Interviewer: The site centres on a lysine in a strand of the target, the decarboxylase NovR from bacteria, and the binder is a nanobody.

The target sequence is MNANVDNLRDIPSLRHQAGESEWTARVDLAAAYRLAHEYGWADSIYNHISMRVPDEPNYFLIKAHELLYNEVSASNLVKVDMTQKDVDESVHVNRPGFTLHGGLLKDRKDVNCCYHTHIPACIAVANQTDGLLPVSQTAMRFIGDIGYHDYEGITENLEERTRIASNIGDKNVLLMRNHGVVTCGKSVRDAFVRMRDIADACELQLRLQATGAKFSLPSEEVLKTYKAQRKSHDSGRGSADWPGFLRRLDQIDPSYKD

The starting nanobody, numbered sequentially along its chain, is QVQLVESGGGLVQAGGSLRLSCAVSGRTFSIFAMGWFRQAPGKEREFVAGISGNGRSTYVADSAKGRFTISRDNAKNSVYLQMDSLKPEDTALYYCAASLIHWARIPTPPKHYNYWGQGTQVTVSS

In silico complex, binder last:
């Protein structure tokens, strides 16, 4: 038995030790891990979701490497100084997780949450030459907001993390060919909704392609019109439904708030 | 209710050694990152050394590097600061501190530590 895992699962609450804004961020991030578990997006102990600490912008929160997604709580999240060159591997964060999430958050001050999964539909579409096509209104949301990153092997290469940051640029989604997907958000809620929506868009595209039929795509003029309309309609996206997701988690297992 | 009690301070000549101890009461000692801080009169409290909950990772401030060693004995709920080659500049009130937050690297700002002892005086004479 790994004694570190048992200690992480049975720790005192930080509810009264963390600042109020940090505690709220911790609860939201823990909820995102639990939702990822419920949606089947977890890959054992691998991959991560990260959240910038609101009152300490050079710090972020992330899952301890040893935990499964359904073992994450607000209190057992690891706090990381993203300005440091390296992490101490004996204290629960692996180097690839630190490098990817720390690099993206350090480069993108407008981003507070980075969300990474290996959702098969997203991998499949990322592997297509044309990537995500505007086959639905959900997919149209992402056109012009997706970066693409070519597969470079099983990475422990820190230089790849810099190329990842360059390939996503100022966009909010990165489709990693043969690998996975990253979404970015101003909040955990924003990054989660983007992950759900990109996964749904990719799934629909695969279903359409499986028919073997040609399918209709909107013109460039229609896409420009939609982009203008989207800017005015995207205010508050996800804000109304986040409390509902939290109520769902409370019914399943409220321990994410521990 | 976590209480931290430091001991082992005193008067020592320059070049001498002292070992500070910090006894920790409370349940979950092995999860705390522990630190030693010091404060000289008229100065701000400064980080001296820190150690992770499992004891595998340590960090010592540049001013004490090579001279001070931090260790812990989780069976005895204790943290130690071995101070060798002491200098008059090391004269200060030394505090033991604990953090409940799980850190990827031992924190150095005092604001990241939740519990503090009362301090033990170390005086290094010329």
């Amino acid at each position: 038995m790994n004694a570190n895992v048992d200690n992480l699962r049975d720790i005192p609450s930080l509810r009264h030790q963390a600042g109020e804004s940090e505690w709220t961020a911790r609860v939201d991030l823990a909820a995102a891990y639990r939702l990822a578990h419920e949606y089947g997006w977890a890959d054992s102990i691998y991959n991560h979701i990260s959240m910038r600490v609101p009152d300490e912008p050079n710090y972020f929160l992330i899952k301890a490497h040893e935990l499964l997604y359904n073992e994450v709580s607000a209190s057992n999240l690891v706090k990381v100084d993203m300005t440091q060159k390296d992490v101490d591997e004996s204290v629960h964060v692996n180097r690839p997780g630190f490098t990817l999430h720390g690099g993206l958050l350090k480069d993108r001050k407008d981003v507070n949450c980075c969300y990474h999964t290996h959702i098969p539909a997203c991998i499949a579409v990322a592997n297509q030459t044309d990537g995500l096509l505007p086959v639905s209104q959900t997919a149209m949301r992402f056109i012009g907001d997706i970066g693409y990153h070519d597969y470079e092997g099983i990475t422990e290469n820190l230089e790849e993390r810099t190329r990842i940051a360059s390939n996503i640029g100022d966009k909010n989604v990165l489709l990693m060919r043969n690998h996975g997907v990253v979404t970015c958000g101003k909040s955990v809620r924003d990054a989660f909704v983007r992950m759900r929506d990109i996964a749904d868009a990719c799934e629909l595209q695969l279903r359409l392609q499986a028919t073997g039929a040609k399918f209709s795509l909107p013109s460039e003029e229609v896409l420009k019109t939609y982009k203008a309309q989207r800017k005015s309609h995207d205010s508050g996206r996800g804000s109304a439904d986040w409390p509902g997701f939290l109520r769902r988690l409370d019914q399943i297992d409220p321990s994410y708030k521990d | 209710q976590v209480q931290l009690v430091e001991s082992g301070g005193g008067l020592v000549q320059a070049g001498g050694s002292l070992r500070l101890s910090c006894a920790v009461s409370g349940r979950t000692f092995s999860i705390f990152a522990m630190g030693w801080f010091r404060q000289a009169p008229g100065k701000e409290r400064e980080f001296v050394a820190g150690i992770s909950g499992n004891g595998r990772s340590t960090y010592v401030a540049d001013s004490a590097k090579g001279r001070f060693t931090i260790s812990r004995d989780n069976a005895k709920n204790s943290v130690y600061l071995q101070m060798d080659s002491l200098k008059p500049e090391d004269t200060a009130l030394y505090y033991c501190a604990a953090s409940l937050i799980h850190w990827a690297r031992i924190p150095t700002p005092p604001k990241h530590y939740n519990y503090w002892g009362q301090g033990t005086q170390v005086t290094v004479s010329s």

How do they meet?

Designer: Every structure and binding effect here is a computational prediction, and none is measured. The binder's CDR3 forms backbone hydrogen bonds with that lysine, target K79. CDR1 lies near target P12, and CDR2 near target D88 and S90. Each step makes a substitution in the reference, the best design so far, and is compared with it.

Interviewer: Is S57K, in the binder's CDR2, harmful or helpful?

Designer: Very harmful, the predictions say. The serine hydrogen-bonds to target D88, and with lysine the binder has no reliable pose. Lysine might seem a natural partner for aspartate, but it may be too long for this starting arrangement. The serine stays.

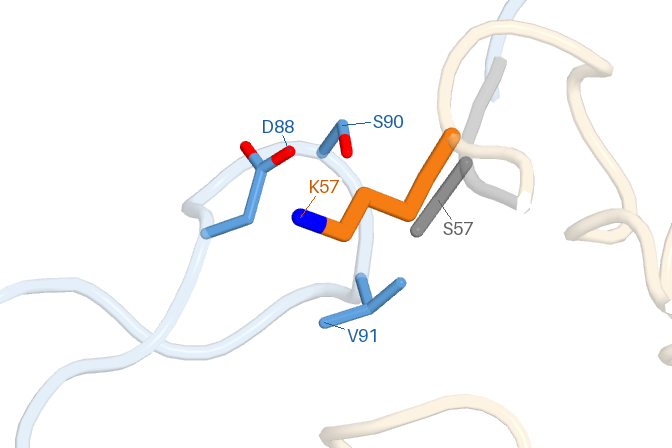
S57K near target D88, S90 and V91, with the old side chain gray, the new one orange and target residues blue. These views use one predicted model apiece and draw its polar contacts as dashes; the discussion ignores those that don't recur across predictions.

Interviewer: If I31Y in CDR1 were the only difference from the reference, would binding remain the same?

Designer: No, it is predicted to decrease. The isoleucine rests against target N7, I11 and P12, whereas the tyrosine variant cannot be placed with confidence. A large ring with a polar tip may fit that mostly nonpolar patch poorly, and it is dropped.

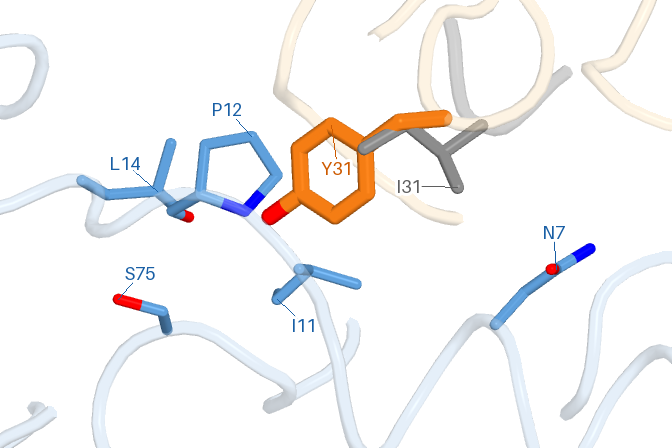
I31Y laid onto the earlier design's pose, near target N7, I11, P12 and L14.

Interviewer: Does F29S, also in CDR1, make the binder less effective?

Designer: No, more effective in the prediction, so it becomes the reference. The phenylalanine has no lasting target contact, and the serine only grazes target N2, A3 and N4, but the pose shifts. Binder R27 replaces T28 against target P12, framework residues R72 and V79 reach target M1, and binder I31 leaves target N7 and I11. The gain probably comes from this reseating more than from the serine's own contacts.

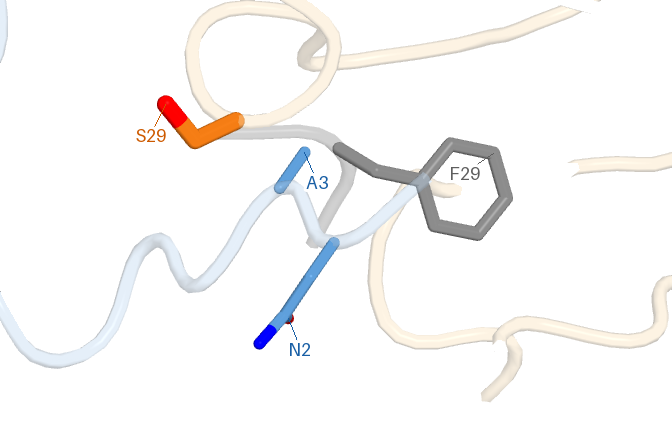
F29S beside target N2 and A3.

Interviewer: Does R56K in CDR2 help or hurt?

Designer: Neither, by the computation. In the shifted pose, neither side chain holds on to the target, and the charge is conserved. Binder A104 gains a backbone hydrogen bond with target V91 while binder V79 loses target M1. The reference stands.

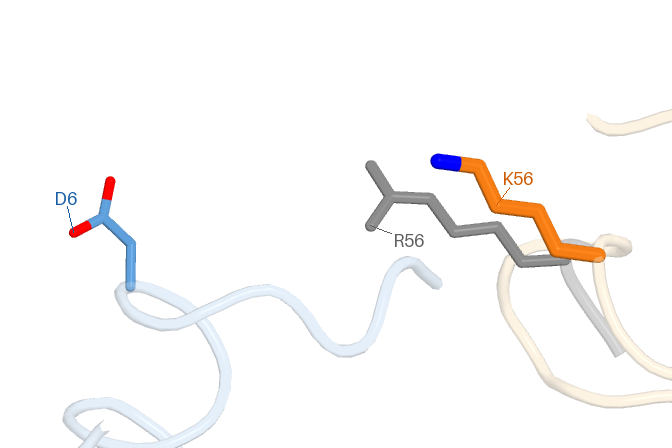
R56K with target D6.

Interviewer: Could you say whether Y115S, in CDR3, is favourable?

Designer: It is predicted to be neutral and is not kept. The tyrosine only brushes target Q17, and serine makes no regular contact, so the ring seems to contribute little.

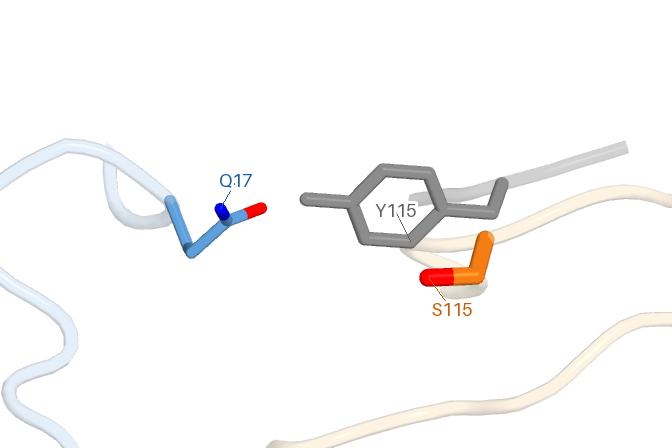
Y115S near target Q17.

Interviewer: Is Y115N at the same position harmful or helpful?

Designer: Neither, apparently, as modelled. Asparagine also gives up the faint touch on target Q17, which again suggests a peripheral position. The reference keeps its tyrosine.

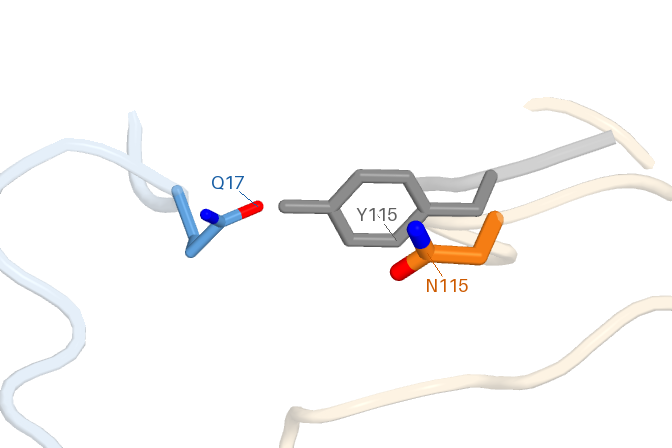
Y115N near target Q17.

Interviewer: With S57A as the only difference, would binding remain the same?

Designer: Yes, about the same is expected. In the current pose, the serine has no hydrogen bond to target D88 and merely skims target E89, so there seems little to lose with its hydroxyl. Alanine makes no persistent contact, and binder V79 slips off target M1. The reference is unchanged.

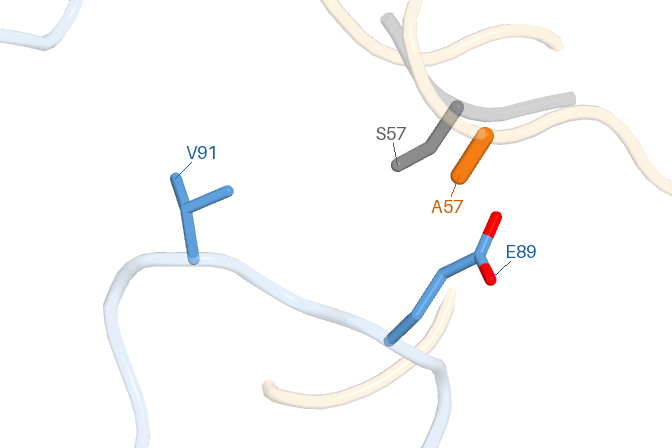
S57A near target E89 and V91.

Interviewer: Does R27V in CDR1 render the binder less effective?

Designer: No, it is modelled as about equally effective. The arginine lies against target P12, and the shorter valine loses that contact, while binder V79 again leaves target M1. Both contacts look dispensable, though arginine is retained.

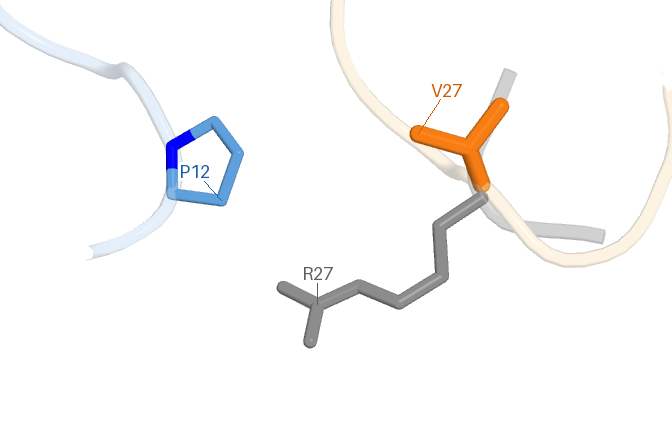
R27V near target P12.

Interviewer: Back in CDR2, does S57L help or hurt?

Designer: Neither, in the prediction. Leucine trades the serine's light touch on target E89 for nonpolar packing against target V91, and binder H102 gains a hydrogen bond to the backbone of target N76. Added contacts need not make a better design, and this one is not adopted.

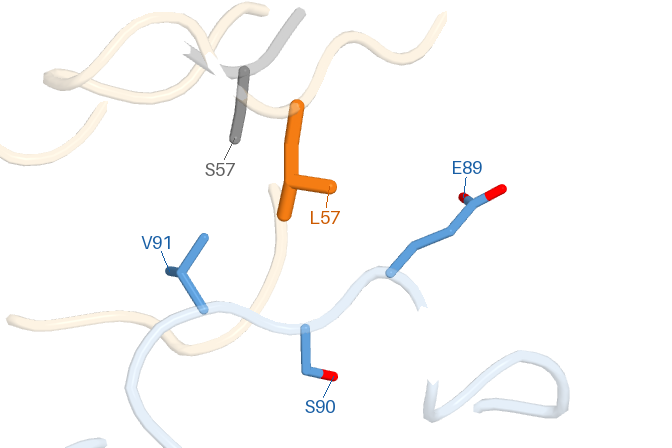
S57L beside target E89, S90 and V91.

Interviewer: Is N114L, in CDR3, a favourable change?

Designer: No, it is predicted to be strongly unfavourable and is set aside. The asparagine sits against target Q17, and with leucine no dependable pose emerges. A polar amide may suit the glutamine better, or may help shape the loop, but the contacts cannot settle which.

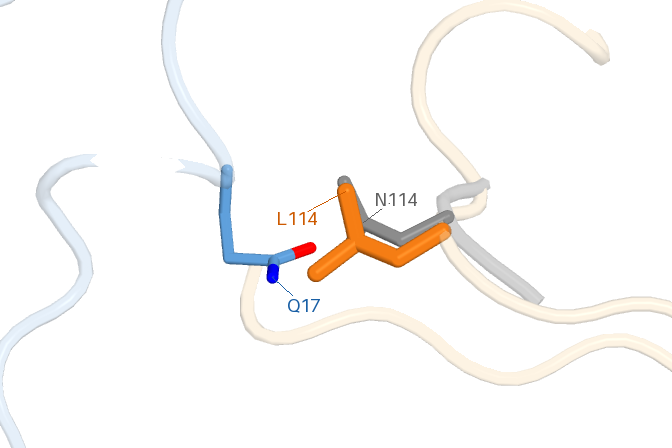
N114L laid onto the earlier design's pose, near target Q17.

Interviewer: Is A104R, in the middle of CDR3, harmful or helpful?

Designer: Severely harmful, according to the model. The alanine makes a backbone hydrogen bond with target K79 and tucks its methyl against target V80. With arginine, the pose becomes uncertain. Pairing backbones so closely probably leaves no room for a long, charged side chain here, and alanine remains.

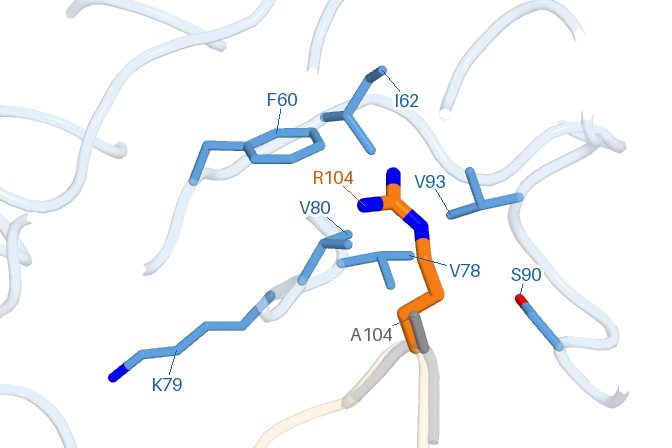
A104R laid onto the earlier design's pose, among target residues including V78, K79, V80 and V93.

Interviewer: If H112R, further along CDR3, were the only difference, would binding remain the same?

Designer: No, predicted binding falls sharply, so histidine stays. It hydrogen-bonds to target E56 and lies against target Y59, while the arginine variant has no convincing placement. Arginine could pair with glutamate in principle, but a compact ring may be what satisfies both partners at once.

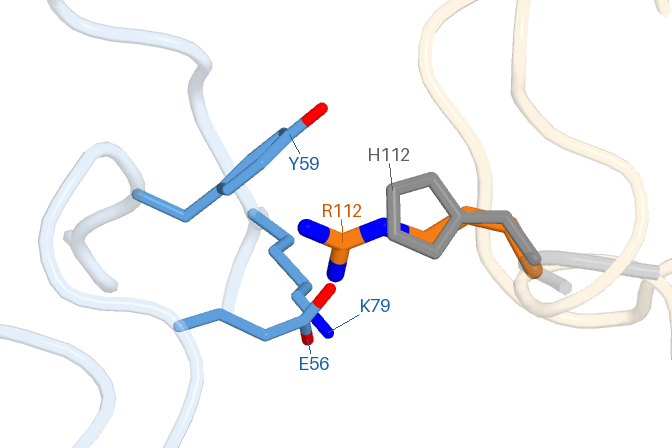
H112R laid onto the earlier design's pose, near target E56, Y59 and K79.

Interviewer: Does R105H, in the same loop, make the binder less effective?

Designer: Yes, far less effective in the computation, and it is discarded. The arginine packs against target Q84, and histidine leaves the binder without a trustworthy pose. Reach or positive charge may matter near this acidic target loop, although that contact alone hardly explains so large a loss.

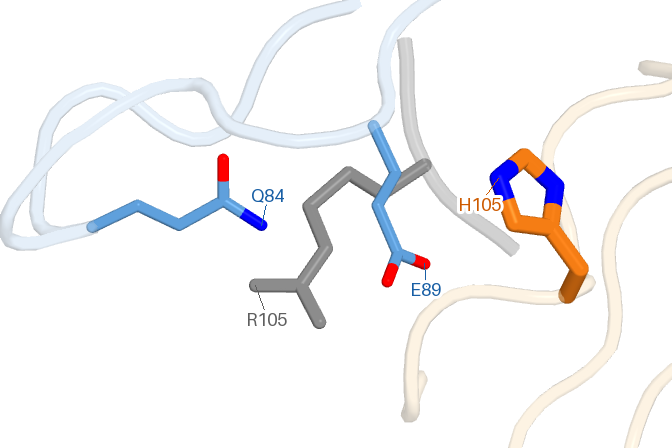
R105H laid onto the earlier design's pose, near target Q84 and E89.

Interviewer: Does W103F, also in CDR3, help or hurt?

Designer: It helps greatly, as predicted, and joins F29S in the reference. Phenylalanine packs against target Y59 and K79 just as tryptophan does, offering a flat face to the tyrosine ring and the lysine's carbon chain. Elsewhere, binder F32 now reaches target V91 and binder I101 reaches target Q17. The smaller ring may let the binder settle more snugly.

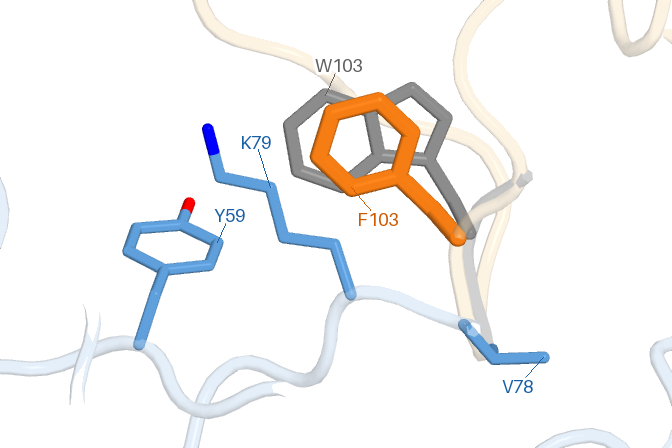
W103F beside target Y59, V78 and K79.

Interviewer: Would you call Y59W, at the binder's own Y59 in CDR2, favourable?

Designer: Its predicted effect is neutral. Neither ring keeps contact with the target, so the extra aromatic surface presumably has nothing to engage. The reference holds.

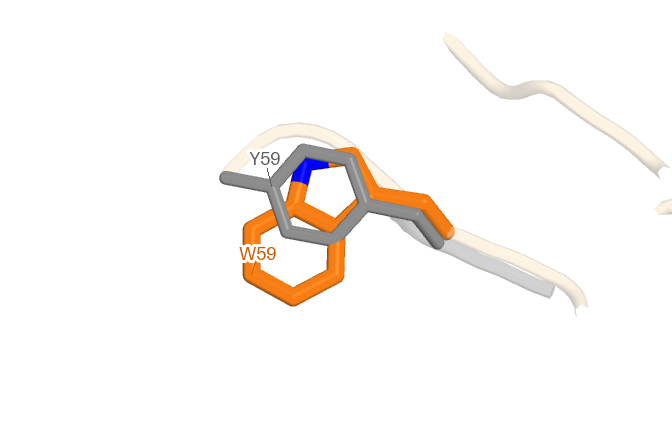
Y59W in the binder, with no target residue close enough to be drawn.

Interviewer: Is H102V, in CDR3, harmful or helpful?

Designer: Helpful, by the predictions, and it is carried forward. Histidine packs against target L8 and I11, valine against target L8 and V78, and both make the backbone hydrogen bond with target K79. Valine is nonpolar and favours an extended backbone, which plausibly suits this spot beside a strand. Framework N74 also gains target M1. The improvement comes even though binder A104 loses a backbone hydrogen bond with target D88, and binder K111 loses a salt bridge with target E56.

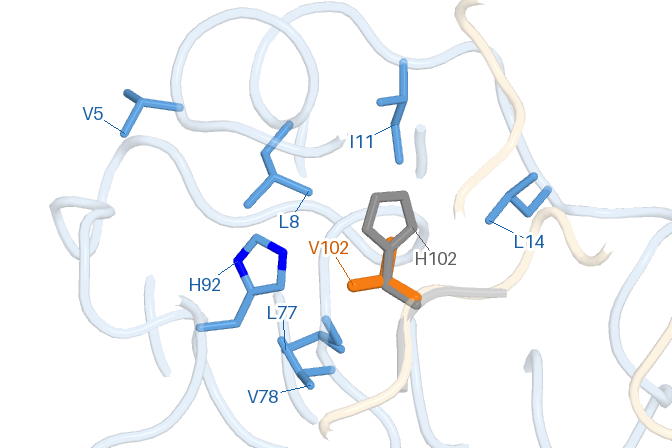
H102V among target residues including L8, I11 and V78.

Interviewer: Which design is best overall?

Designer: The one combining F29S, W103F and H102V, which is predicted to be far better than the start and has a confidently modelled interface.

Its sequence is QVQLVESGGGLVQAGGSLRLSCAVSGRTSSIFAMGWFRQAPGKEREFVAGISGNGRSTYVADSAKGRFTISRDNAKNSVYLQMDSLKPEDTALYYCAASLIVFARIPTPPKHYNYWGQGTQVTVSS

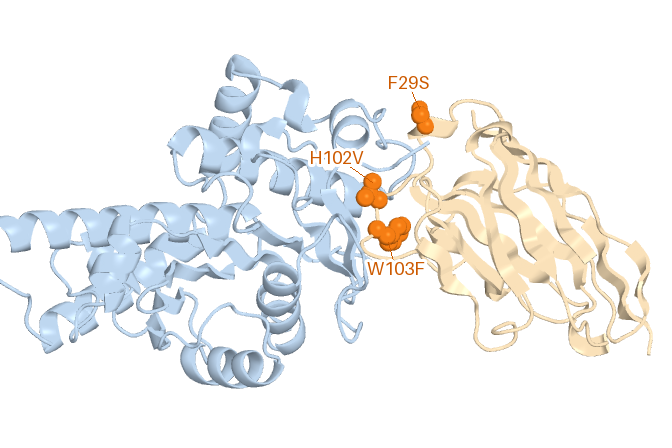
The whole final complex, with the target pale blue, the binder pale orange and the side chains that differ from the start as orange spheres.

Interviewer: What does this target want from a binder?

Designer: The predictions favour a CDR3 that pairs its backbone with target K79 through binder positions 102 and 104. They favour a compact nonpolar side chain at 102 against target L8 and V78, phenylalanine over tryptophan at 103 against target Y59 and K79, and a small residue at 104 against target V80. Binder L100 and I101 cover target L14 and Q17, though neither is varied here. Binder R105 at target Q84, H112 at target E56 and Y59, and N114 are best kept, since the replacement tried at each is predicted to cost a great deal.

Outside CDR3, serine is favoured over phenylalanine at binder position 29. Binder positions 27, 56, 59 and 115 tolerate the substitutions tried without gaining from them, as does 57 with alanine or leucine in the shifted pose. The predictions argue against tyrosine at 31 and lysine at 57, at least in the starting pose, and against adding a long, charged side chain just because an acidic target residue lies nearby.